Substitutions in a nanobody against a CHC2 zinc finger protein

The target is the CHC2 zinc finger domain-containing protein from Anaerotruncus massiliensis: MNQNDRLLDELRGYLPEYMAQKRMVVGRGKKLIRCINPQHSDSTPSMSYYPKTKKLHCFGCGATYDLFDVIRMDYPDCDSFPRQVKKACELFGVPFPEDFGRDPAASPAPRAGARAAAPA

The starting nanobody, numbered sequentially along its chain, is: QVQLQESGGGLVQAGGSLRLSCAASGSISSDDTMGWYRQAPGKQREFVAISIGGQRTYAGSVKGRFTISRDNAKNTVYLQMNSLEPEDTAVYYCNVFIDEEHYWGQGTQVTVSA

Computed backbone of the complex, before any changes:
């Protein structure tokens, strides 16, 4: 695992703390919150954090979100992945690499938080 | 690999009750989520109820009428459906969520006549 992959992995692990700062405390699949998907109108708590993928998952609509997805939703000016990563570094006091996105050994972040369609 | 077998569906008059059962084969932890979804004709599959770690949560449309219960020793989840309405007519699917993946049963038809 290269340095940028370690950075991204560390940052994604802050998702529960980020959600707690939003007053939406999540647990490891055992405490549900209301889904943050704006297209999911039911307010029944159905979303939780899953540490294997470091994502929120909604049992109601099937949506998933990692830390960077939620930052994009909350900070519209963070409209690129490097901006989302930089914002996460600022929020959690982690140094942001000056050459982020130029390291050829770094794995580009997957398209995290792509909304899954509900199963048919 | 998990296999799910639903039972208990059928035809019932409005205001009536049914109890669905789903037996899972394979390794299920008490911390894994078991639950029920449904799909009405021409609609997308929707959440009904889940059980995880003794916590139970319901879709708003069924809260107060449906009760999920779970027998962890038998790897079985139940759905008690009371005060059934024609709008509850659907194929009901058992679901387990293990290692962050969904596993589905074949479905059982519930039909509520006016």
């Amino acid at each position: 695992m290269n340095q940028n992959d370690r950075l991204l992995d560390e940052l994604r692990g802050y998702l529960p703390e980020y959600m707690a700062q939003k007053r939406m405390v999540v647990g490891r699949g055992k405490k549900l919150i209301r889904c943050i998907n704006p297209q999911h109108s039911d307010s029944t708590p159905s979303m939780s954090y899953y540490p294997k993928t470091k994502k929120l998952h909604c049992f109601g609509c099937g949506a998933t979100y990692d830390l960077f997805d939620v930052i994009r939703m909350d900070y519209p000016d963070c409209d690129s992945f490097p901006r989302q990563v930089k914002k996460a570094c600022e929020l959690f006091g982690v140094p942001f690499p000056e050459d982020f996105g130029r390291d050829p050994a770094a794995s580009p972040a997957p398209r995290a938080g792509a909304r899954a369609a509900a199963p048919a | 690999q998990v296999q799910l077998q639903e039972s208990g569906g059928g035809l019932v008059q409005a205001g009536g009750s049914l109890r669905l059962s789903c037996a899972a084969s394979g390794s299920i932890s008490s911390d894994d989520t078991m639950g029920w979804y449904r799909q009405a004709p021409g609609k997308q599959r929707e959440f009904v109820a889940i059980s995880i770690g003794g916590q139970r949560t319901y879709a708003g449309s069924v809260k107060g009428r449906f009760t999920i219960s779970r027998d962890n020793a038998k790897n079985t989840v139940y759905l008690q459906m009371n005060s059934l309405e024609p709008e509850d007519t659907a194929v009901y699917y058992c679901n387990v969520f293990i290692d962050e993946e969904h596993y589905w049963g074949q479905g059982t038809q519930v039909t509520v006549s006016a």

All structures and binding outcomes here are predictions from modeled complexes, not measurements.

The first design is T57W+E100Y, which I read as a large loss in predicted binding. In the starting baseline, Thr57 in CDR2 touches target Leu32 and hydrogen-bonds to the backbone of target Pro45. Glu100 in CDR3 hydrogen-bonds to target Lys52 and Thr53. The variant cannot be placed reliably, perhaps because bulky rings disrupt these polar contacts, though either substitution could be responsible.

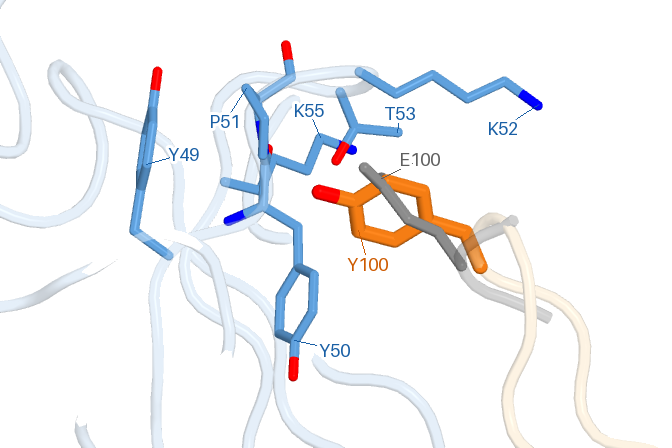
E100Y is overlaid on the earlier pose near target Tyr50, Lys52 and Thr53, with the old side chain gray, the new one orange and target residues blue. These views use one predicted model apiece and draw its polar contacts as dashes; a bond that most other predictions lack is treated as absent in the text.

When F97V is introduced, the modeled complex is about as tight as before. Phe97 in CDR3 lies against target Tyr50, His57 and Phe59, while the smaller valine reaches only Tyr50. The contacts do not explain why this costs so little. The baseline stays.

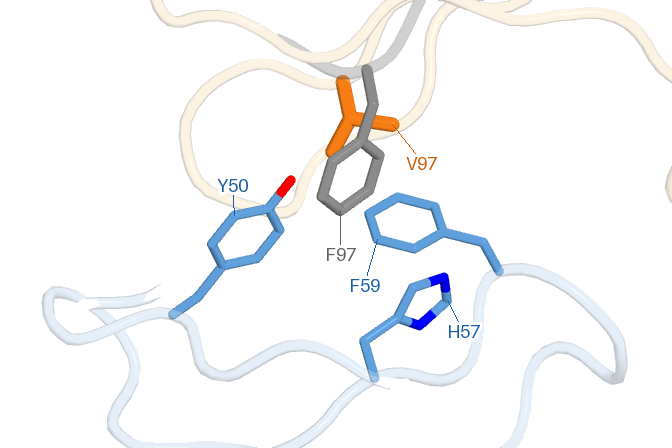
F97V is shown with target Tyr50, His57 and Phe59.

The D31S+E100D variant is predicted to be less able to bind the target. Serine removes the charge that lets Asp31 in CDR1 form a salt bridge with target Lys30. Aspartate keeps the charge of Glu100 but shortens its reach toward target Lys52 and Thr53. With no dependable pose, either remains a possible cause.

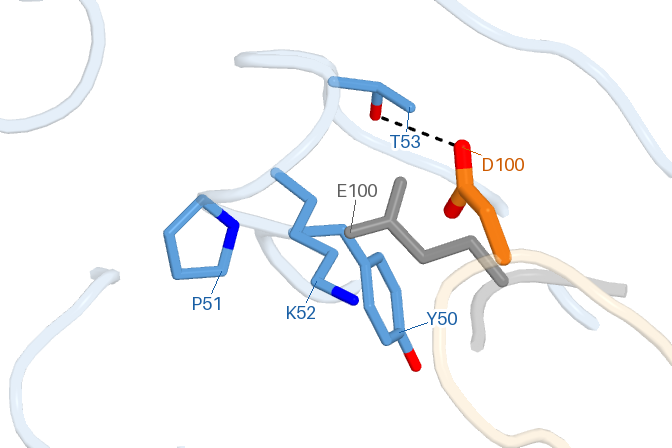
E100D is shown with target Tyr50, Pro51, Lys52 and Thr53.

I52L improves predicted binding. Ile52 in CDR2 touches only target Gly29, whereas leucine also meets Lys30, Lys31 and Leu32. Nearby, binder Ile50 gains contact with target Leu32, and binder Gln55 hydrogen-bonds to that residue's backbone. Leucine branches farther from the main chain than isoleucine, which may help it settle against this loop. This design becomes the baseline.

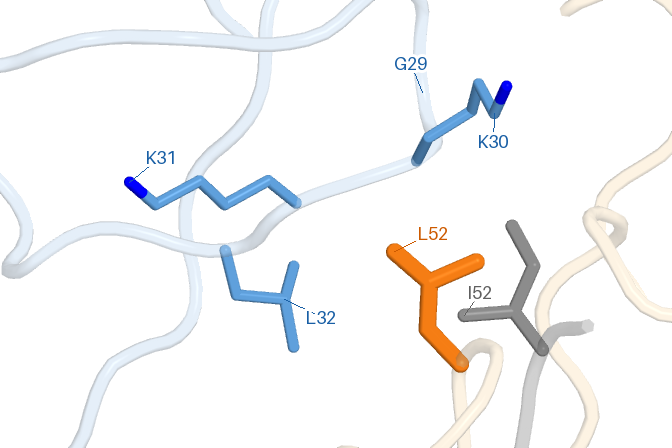
I52L is shown with target Gly29, Lys30, Lys31 and Leu32.

The computed binding call for I50Y is a large loss. Ile50 in CDR2 makes hydrophobic contact with target Leu32 and Phe59. Tyrosine may be too large for the space between them, although the variant gives no trustworthy structure to confirm this.

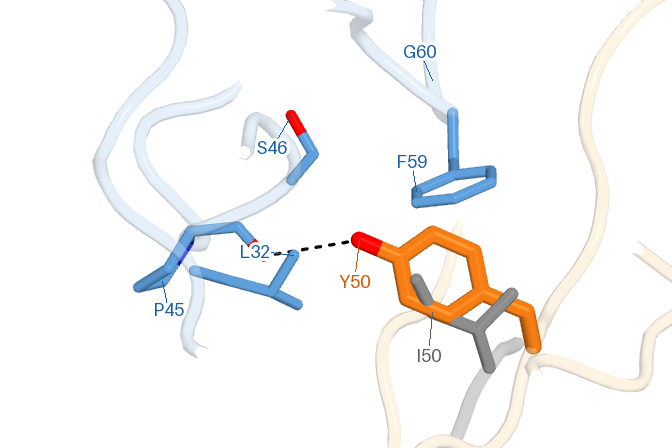
I50Y is shown with target Leu32, Pro45, Ser46 and Phe59.

As I read the prediction, L52G is a major loss for binding. Glycine removes the side chain that rests along target Gly29 to Leu32 and makes the backbone more flexible. Both effects could loosen CDR2, and the model finds no settled arrangement.

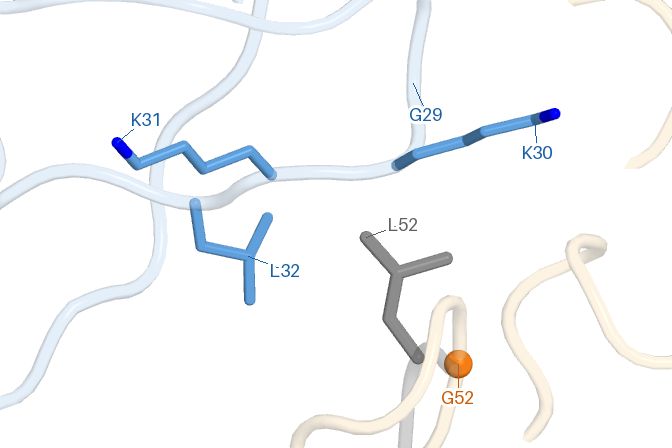
L52G is shown with target Gly29, Lys30, Lys31 and Leu32.

With Q55S+E100Q introduced, the complex is predicted to be much weaker. Serine is probably too short to reproduce the hydrogen bond from Gln55 to the backbone of target Leu32. Glutamine preserves the length of Glu100 but loses its charge beside target Lys52. The pose is uncertain, and the two effects cannot be separated.

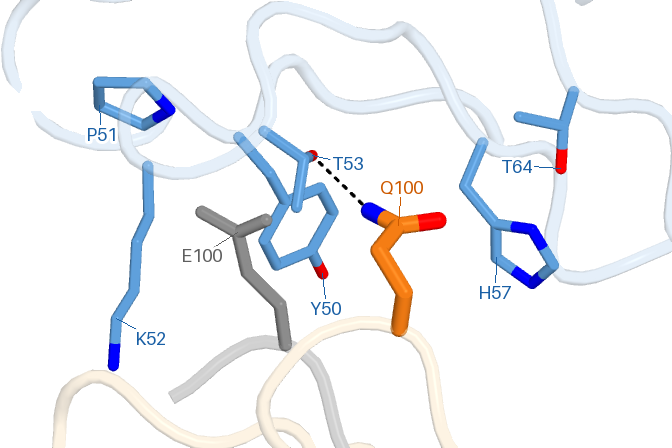
E100Q is shown with target Tyr50, Lys52, Thr53 and His57.

The L52W+H102Q variant is expected to be far less able to bind. Tryptophan puts a large ring system where leucine fits against the target loop. Glutamine replaces His102 in CDR3, which hydrogen-bonds to target His57 and leans on Phe59. Crowding or lost ring contact might be to blame, but no reliable complex emerges.

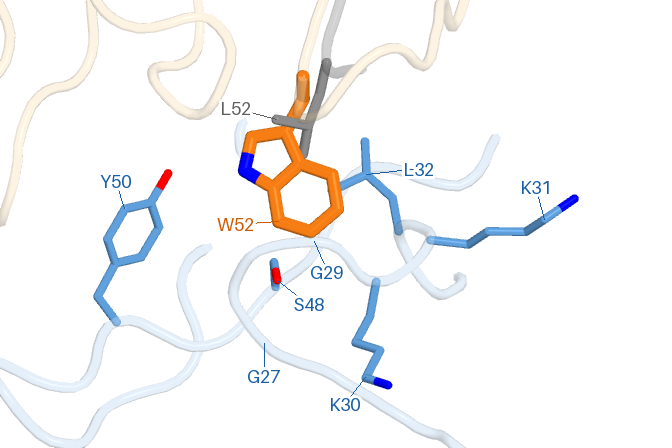
L52W is shown with target Gly29, Lys30, Lys31, Leu32 and Tyr50.

L52I+E100D weakens predicted binding. It restores the isoleucine that made less contact with the target loop and again shortens the acid facing target Lys52 and Thr53. The placement is doubtful, and since undoing I52L could account for the loss, this says little about aspartate itself.

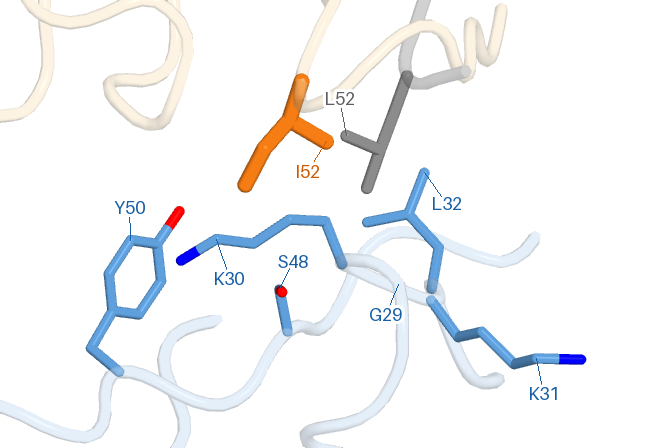
L52I is shown with target Gly29, Lys30, Lys31 and Leu32.

For I50R+T57S, the computed call is a large loss. Arginine brings a long, charged side chain to the hydrophobic spot by target Leu32 and Phe59. Serine keeps the hydroxyl of Thr57, which lies along target Thr44 to Ser46, and drops its methyl group. Arginine is the more drastic change, but this unresolved complex cannot establish the cause.

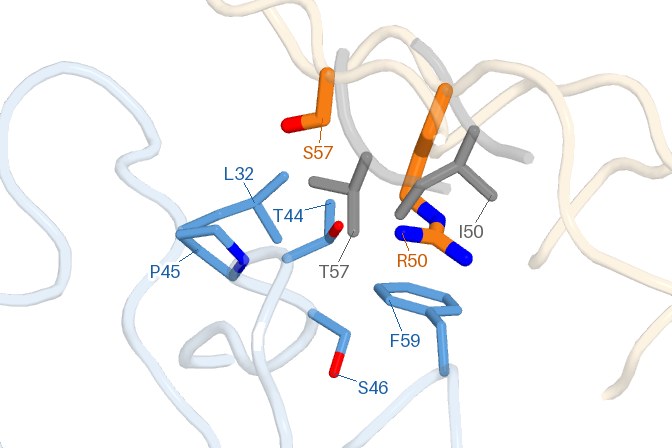
I50R and T57S are shown with target Leu32, Thr44, Pro45, Ser46 and Phe59.

I take T33S+E100K to be a large loss in predicted binding. Serine trims Thr33 in CDR1, which touches target Phe59. Lysine reverses the charge of Glu100 next to target Lys52 and cannot accept its hydrogen bonds. Either could contribute, and the model offers no firm pose.

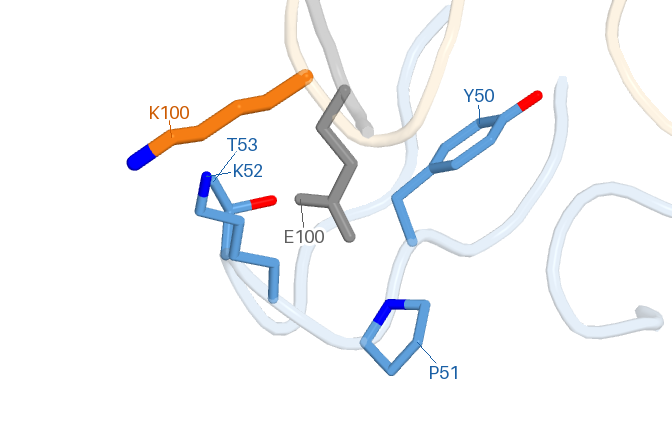
E100K is overlaid on the earlier pose with target Tyr50, Pro51, Lys52 and Thr53.

When D31K+E100L+H102T is introduced, the modeled complex is far weaker. Position 31 turns positive beside target Lys30, position 100 loses its hydrogen-bonding side chain, and position 102 loses the ring that meets target His57 and Phe59. No convincing pose remains, and no single substitution can be blamed.

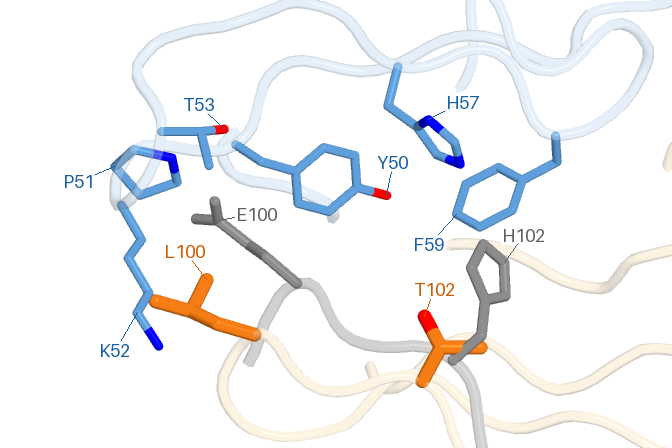
E100L and H102T are overlaid on the earlier pose with target Tyr50, Lys52, Thr53, His57 and Phe59.

The L52N variant is predicted to be about as able to bind as the baseline. Asparagine still touches target Leu32 and adds a hydrogen bond to the backbone of Gly29, while giving up contact with Lys30 and Lys31. Binder Thr57 also loses some packing. The new bond may offset these losses, suggesting that a neutral, leucine-sized side chain can serve here even if polar. Leu52 stays in the baseline.

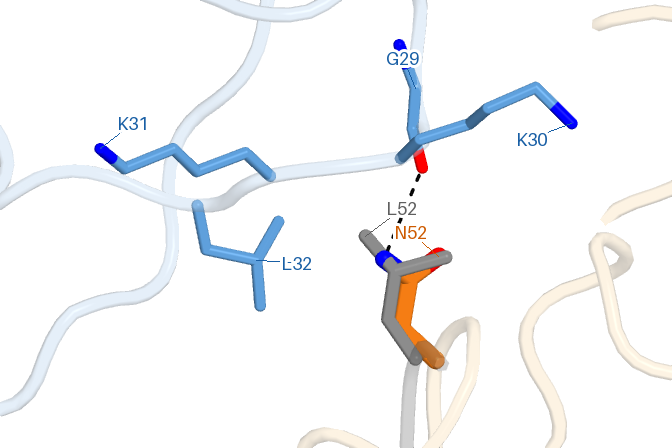
L52N is shown with target Gly29, Lys30, Lys31 and Leu32.

L52P weakens modeled binding. Proline constrains the backbone and lacks leucine's reach toward target Gly29 to Leu32. That may distort CDR2, though the structure is too uncertain to tell.

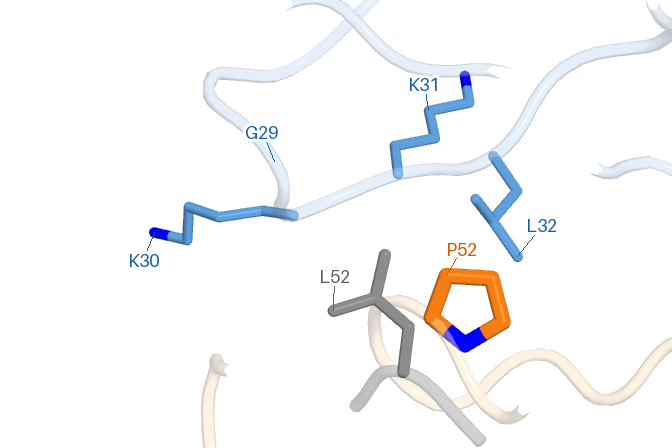
L52P is overlaid on the earlier pose with target Gly29, Lys30, Lys31 and Leu32.

The predicted binding call for I50F+L52W is a steep loss. Both original side chains touch target Leu32, and both become larger aromatics. The variant has no credible pose, which is consistent with crowding and with the earlier results for rings at these positions.

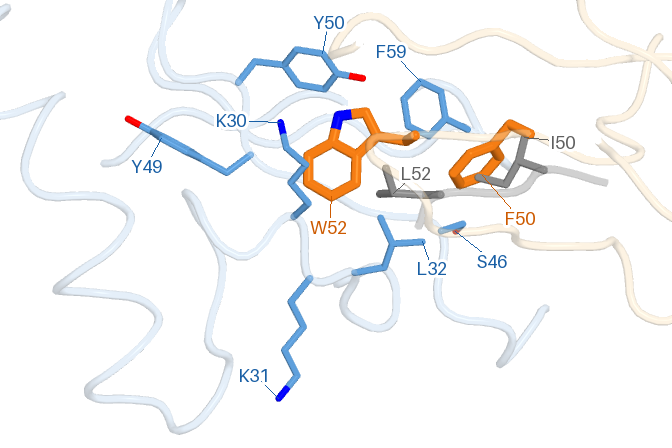
I50F and L52W are shown with target Lys30, Leu32, Tyr50 and Phe59.

The way I see the prediction, T57S+F97Y is a large gain for binding. Ser57 keeps the hydrogen bond to the backbone of target Pro45 and adds bonds to Thr44, including its backbone. Tyr97 retains phenylalanine's contacts with target Tyr50, His57 and Phe59. Elsewhere, binder Gln55 gains a hydrogen bond to the backbone of target Lys30 and binder Lys63 meets target Thr44, while binder Leu52 leaves target Gly29.

The smaller serine may let CDR2 sit closer, but neither substitution is tested alone, so the credit belongs to the pair. Serine's presence here does point to arginine as the likelier problem in I50R+T57S. This design becomes the baseline.

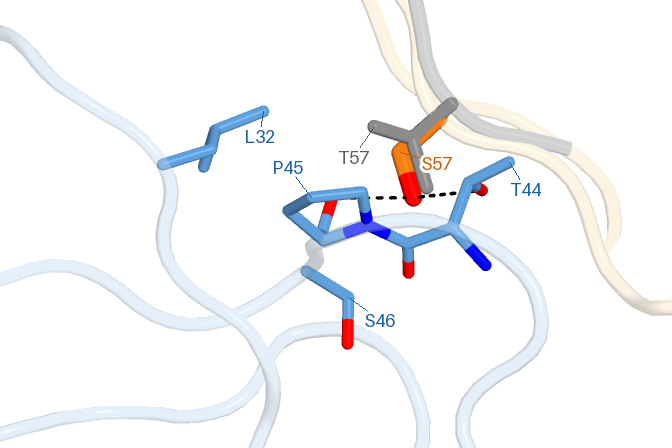
T57S is shown with target Leu32, Thr44, Pro45 and Ser46.

When L52E is introduced, the computed complex is much weaker. Glutamate keeps contact with target Lys30 and hydrogen-bonds to target Ser48 and Tyr50, but leaves Leu32. Binder Asp99 gains a salt bridge to target Lys52, while binder Asp31 loses its bridge to Lys30 and Ser57 loses its bond to the Thr44 backbone. Partly burying a charge and disturbing the neighbors probably costs more than the new bonds repay.

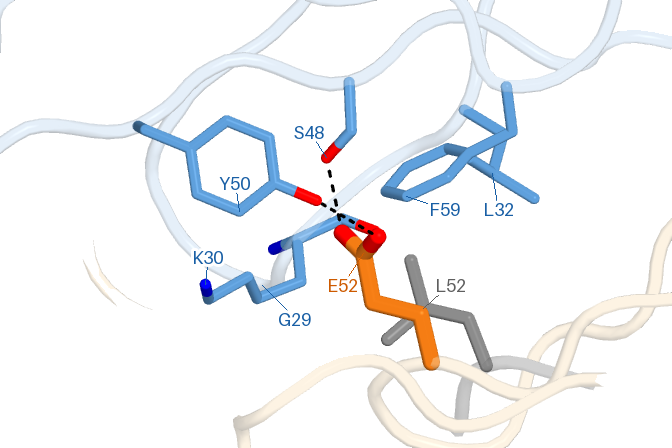
L52E is shown with target Lys30, Leu32, Ser48 and Tyr50.

The T33V+G54D+R56L variant is expected to be better able to bind the target. Val33 keeps threonine's contact with target Phe59, with a methyl replacing the hydroxyl. In CDR2, position 54 makes no lasting contact before or after, and Leu56 only grazes target Thr44, where arginine had no stable partner. Binder Leu52 regains contact with target Lys31. A more hydrophobic surface against Phe59 may help, as may a more negative CDR2 near the target's lysines, but the contacts do not single out a cause. All three substitutions join the baseline.

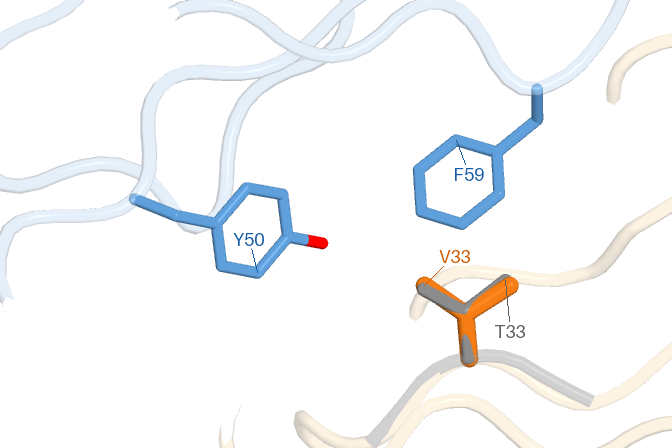
T33V is shown with target Tyr50 and Phe59.

D31W has essentially no effect on predicted binding. Tryptophan still touches target Lys30 but cannot form the salt bridge, and binder Leu52 loses contact with target Lys31. A ring lying against the lysine's hydrocarbon stem may compensate, so the bridge appears dispensable. The baseline keeps Asp31.

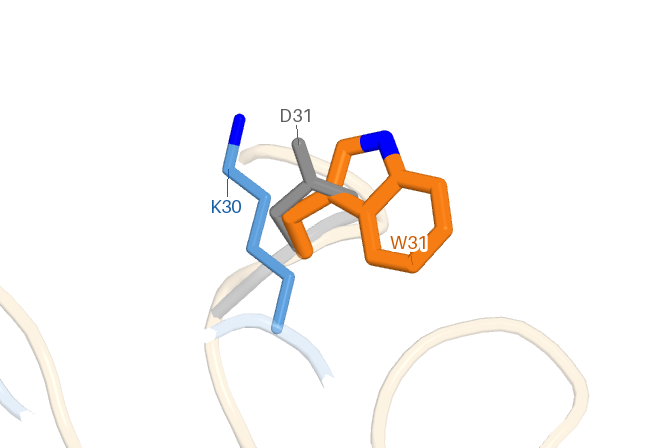
D31W is shown with target Lys30.

The best design overall carries T33V+I52L+G54D+R56L+T57S+F97Y. It has a confidently modeled interface and is predicted to bind far better than the starting nanobody.

Its sequence is: QVQLQESGGGLVQAGGSLRLSCAASGSISSDDVMGWYRQAPGKQREFVAISLGDQLSYAGSVKGRFTISRDNAKNTVYLQMNSLEPEDTAVYYCNVYIDEEHYWGQGTQVTVSA

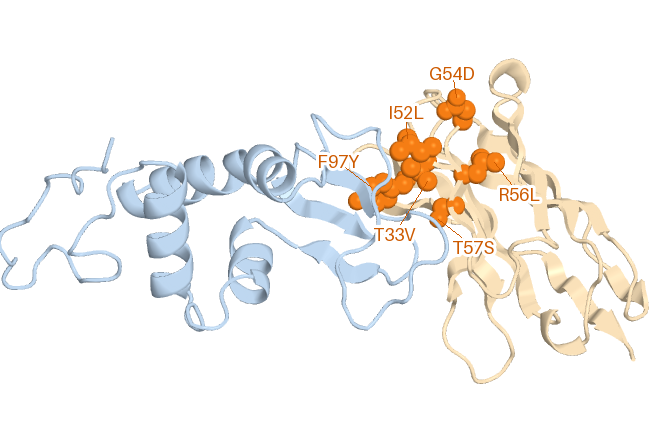
The whole final complex is shown with the target pale blue, the binder pale orange and the side chains that differ from the start as orange spheres.

The predictions favor a binder that surrounds target Phe59 with Val33, Ile50, framework Phe47, Tyr97 and His102, while framework Tyr37 hydrogen-bonds to its backbone. Position 50 does best as a compact hydrophobic residue, with aromatics and arginine appearing only in poorer designs. Position 97 is more forgiving, tolerating valine, although tyrosine features in the best design.

Along target Lys30 to Leu32, the models favor a medium-sized, neutral side chain at binder position 52, leucine or asparagine, supported by the hydrogen bonds of Gln55. Glycine, proline and glutamate are best avoided at 52, and probably tryptophan too. Along target Ser43 to Ser46, they favor a small hydroxyl side chain at position 57, beside the backbone hydrogen bonds of binder Tyr58 and Gly60.

Finally, the predictions favor keeping Glu100 against target Lys52 and Thr53, and His102 against target His57. Every design replacing either fares worse, though always alongside other substitutions. Position 31 accepts aspartate or tryptophan, and extra polar bonds are no assurance of better predicted binding when they come at the expense of the existing fit.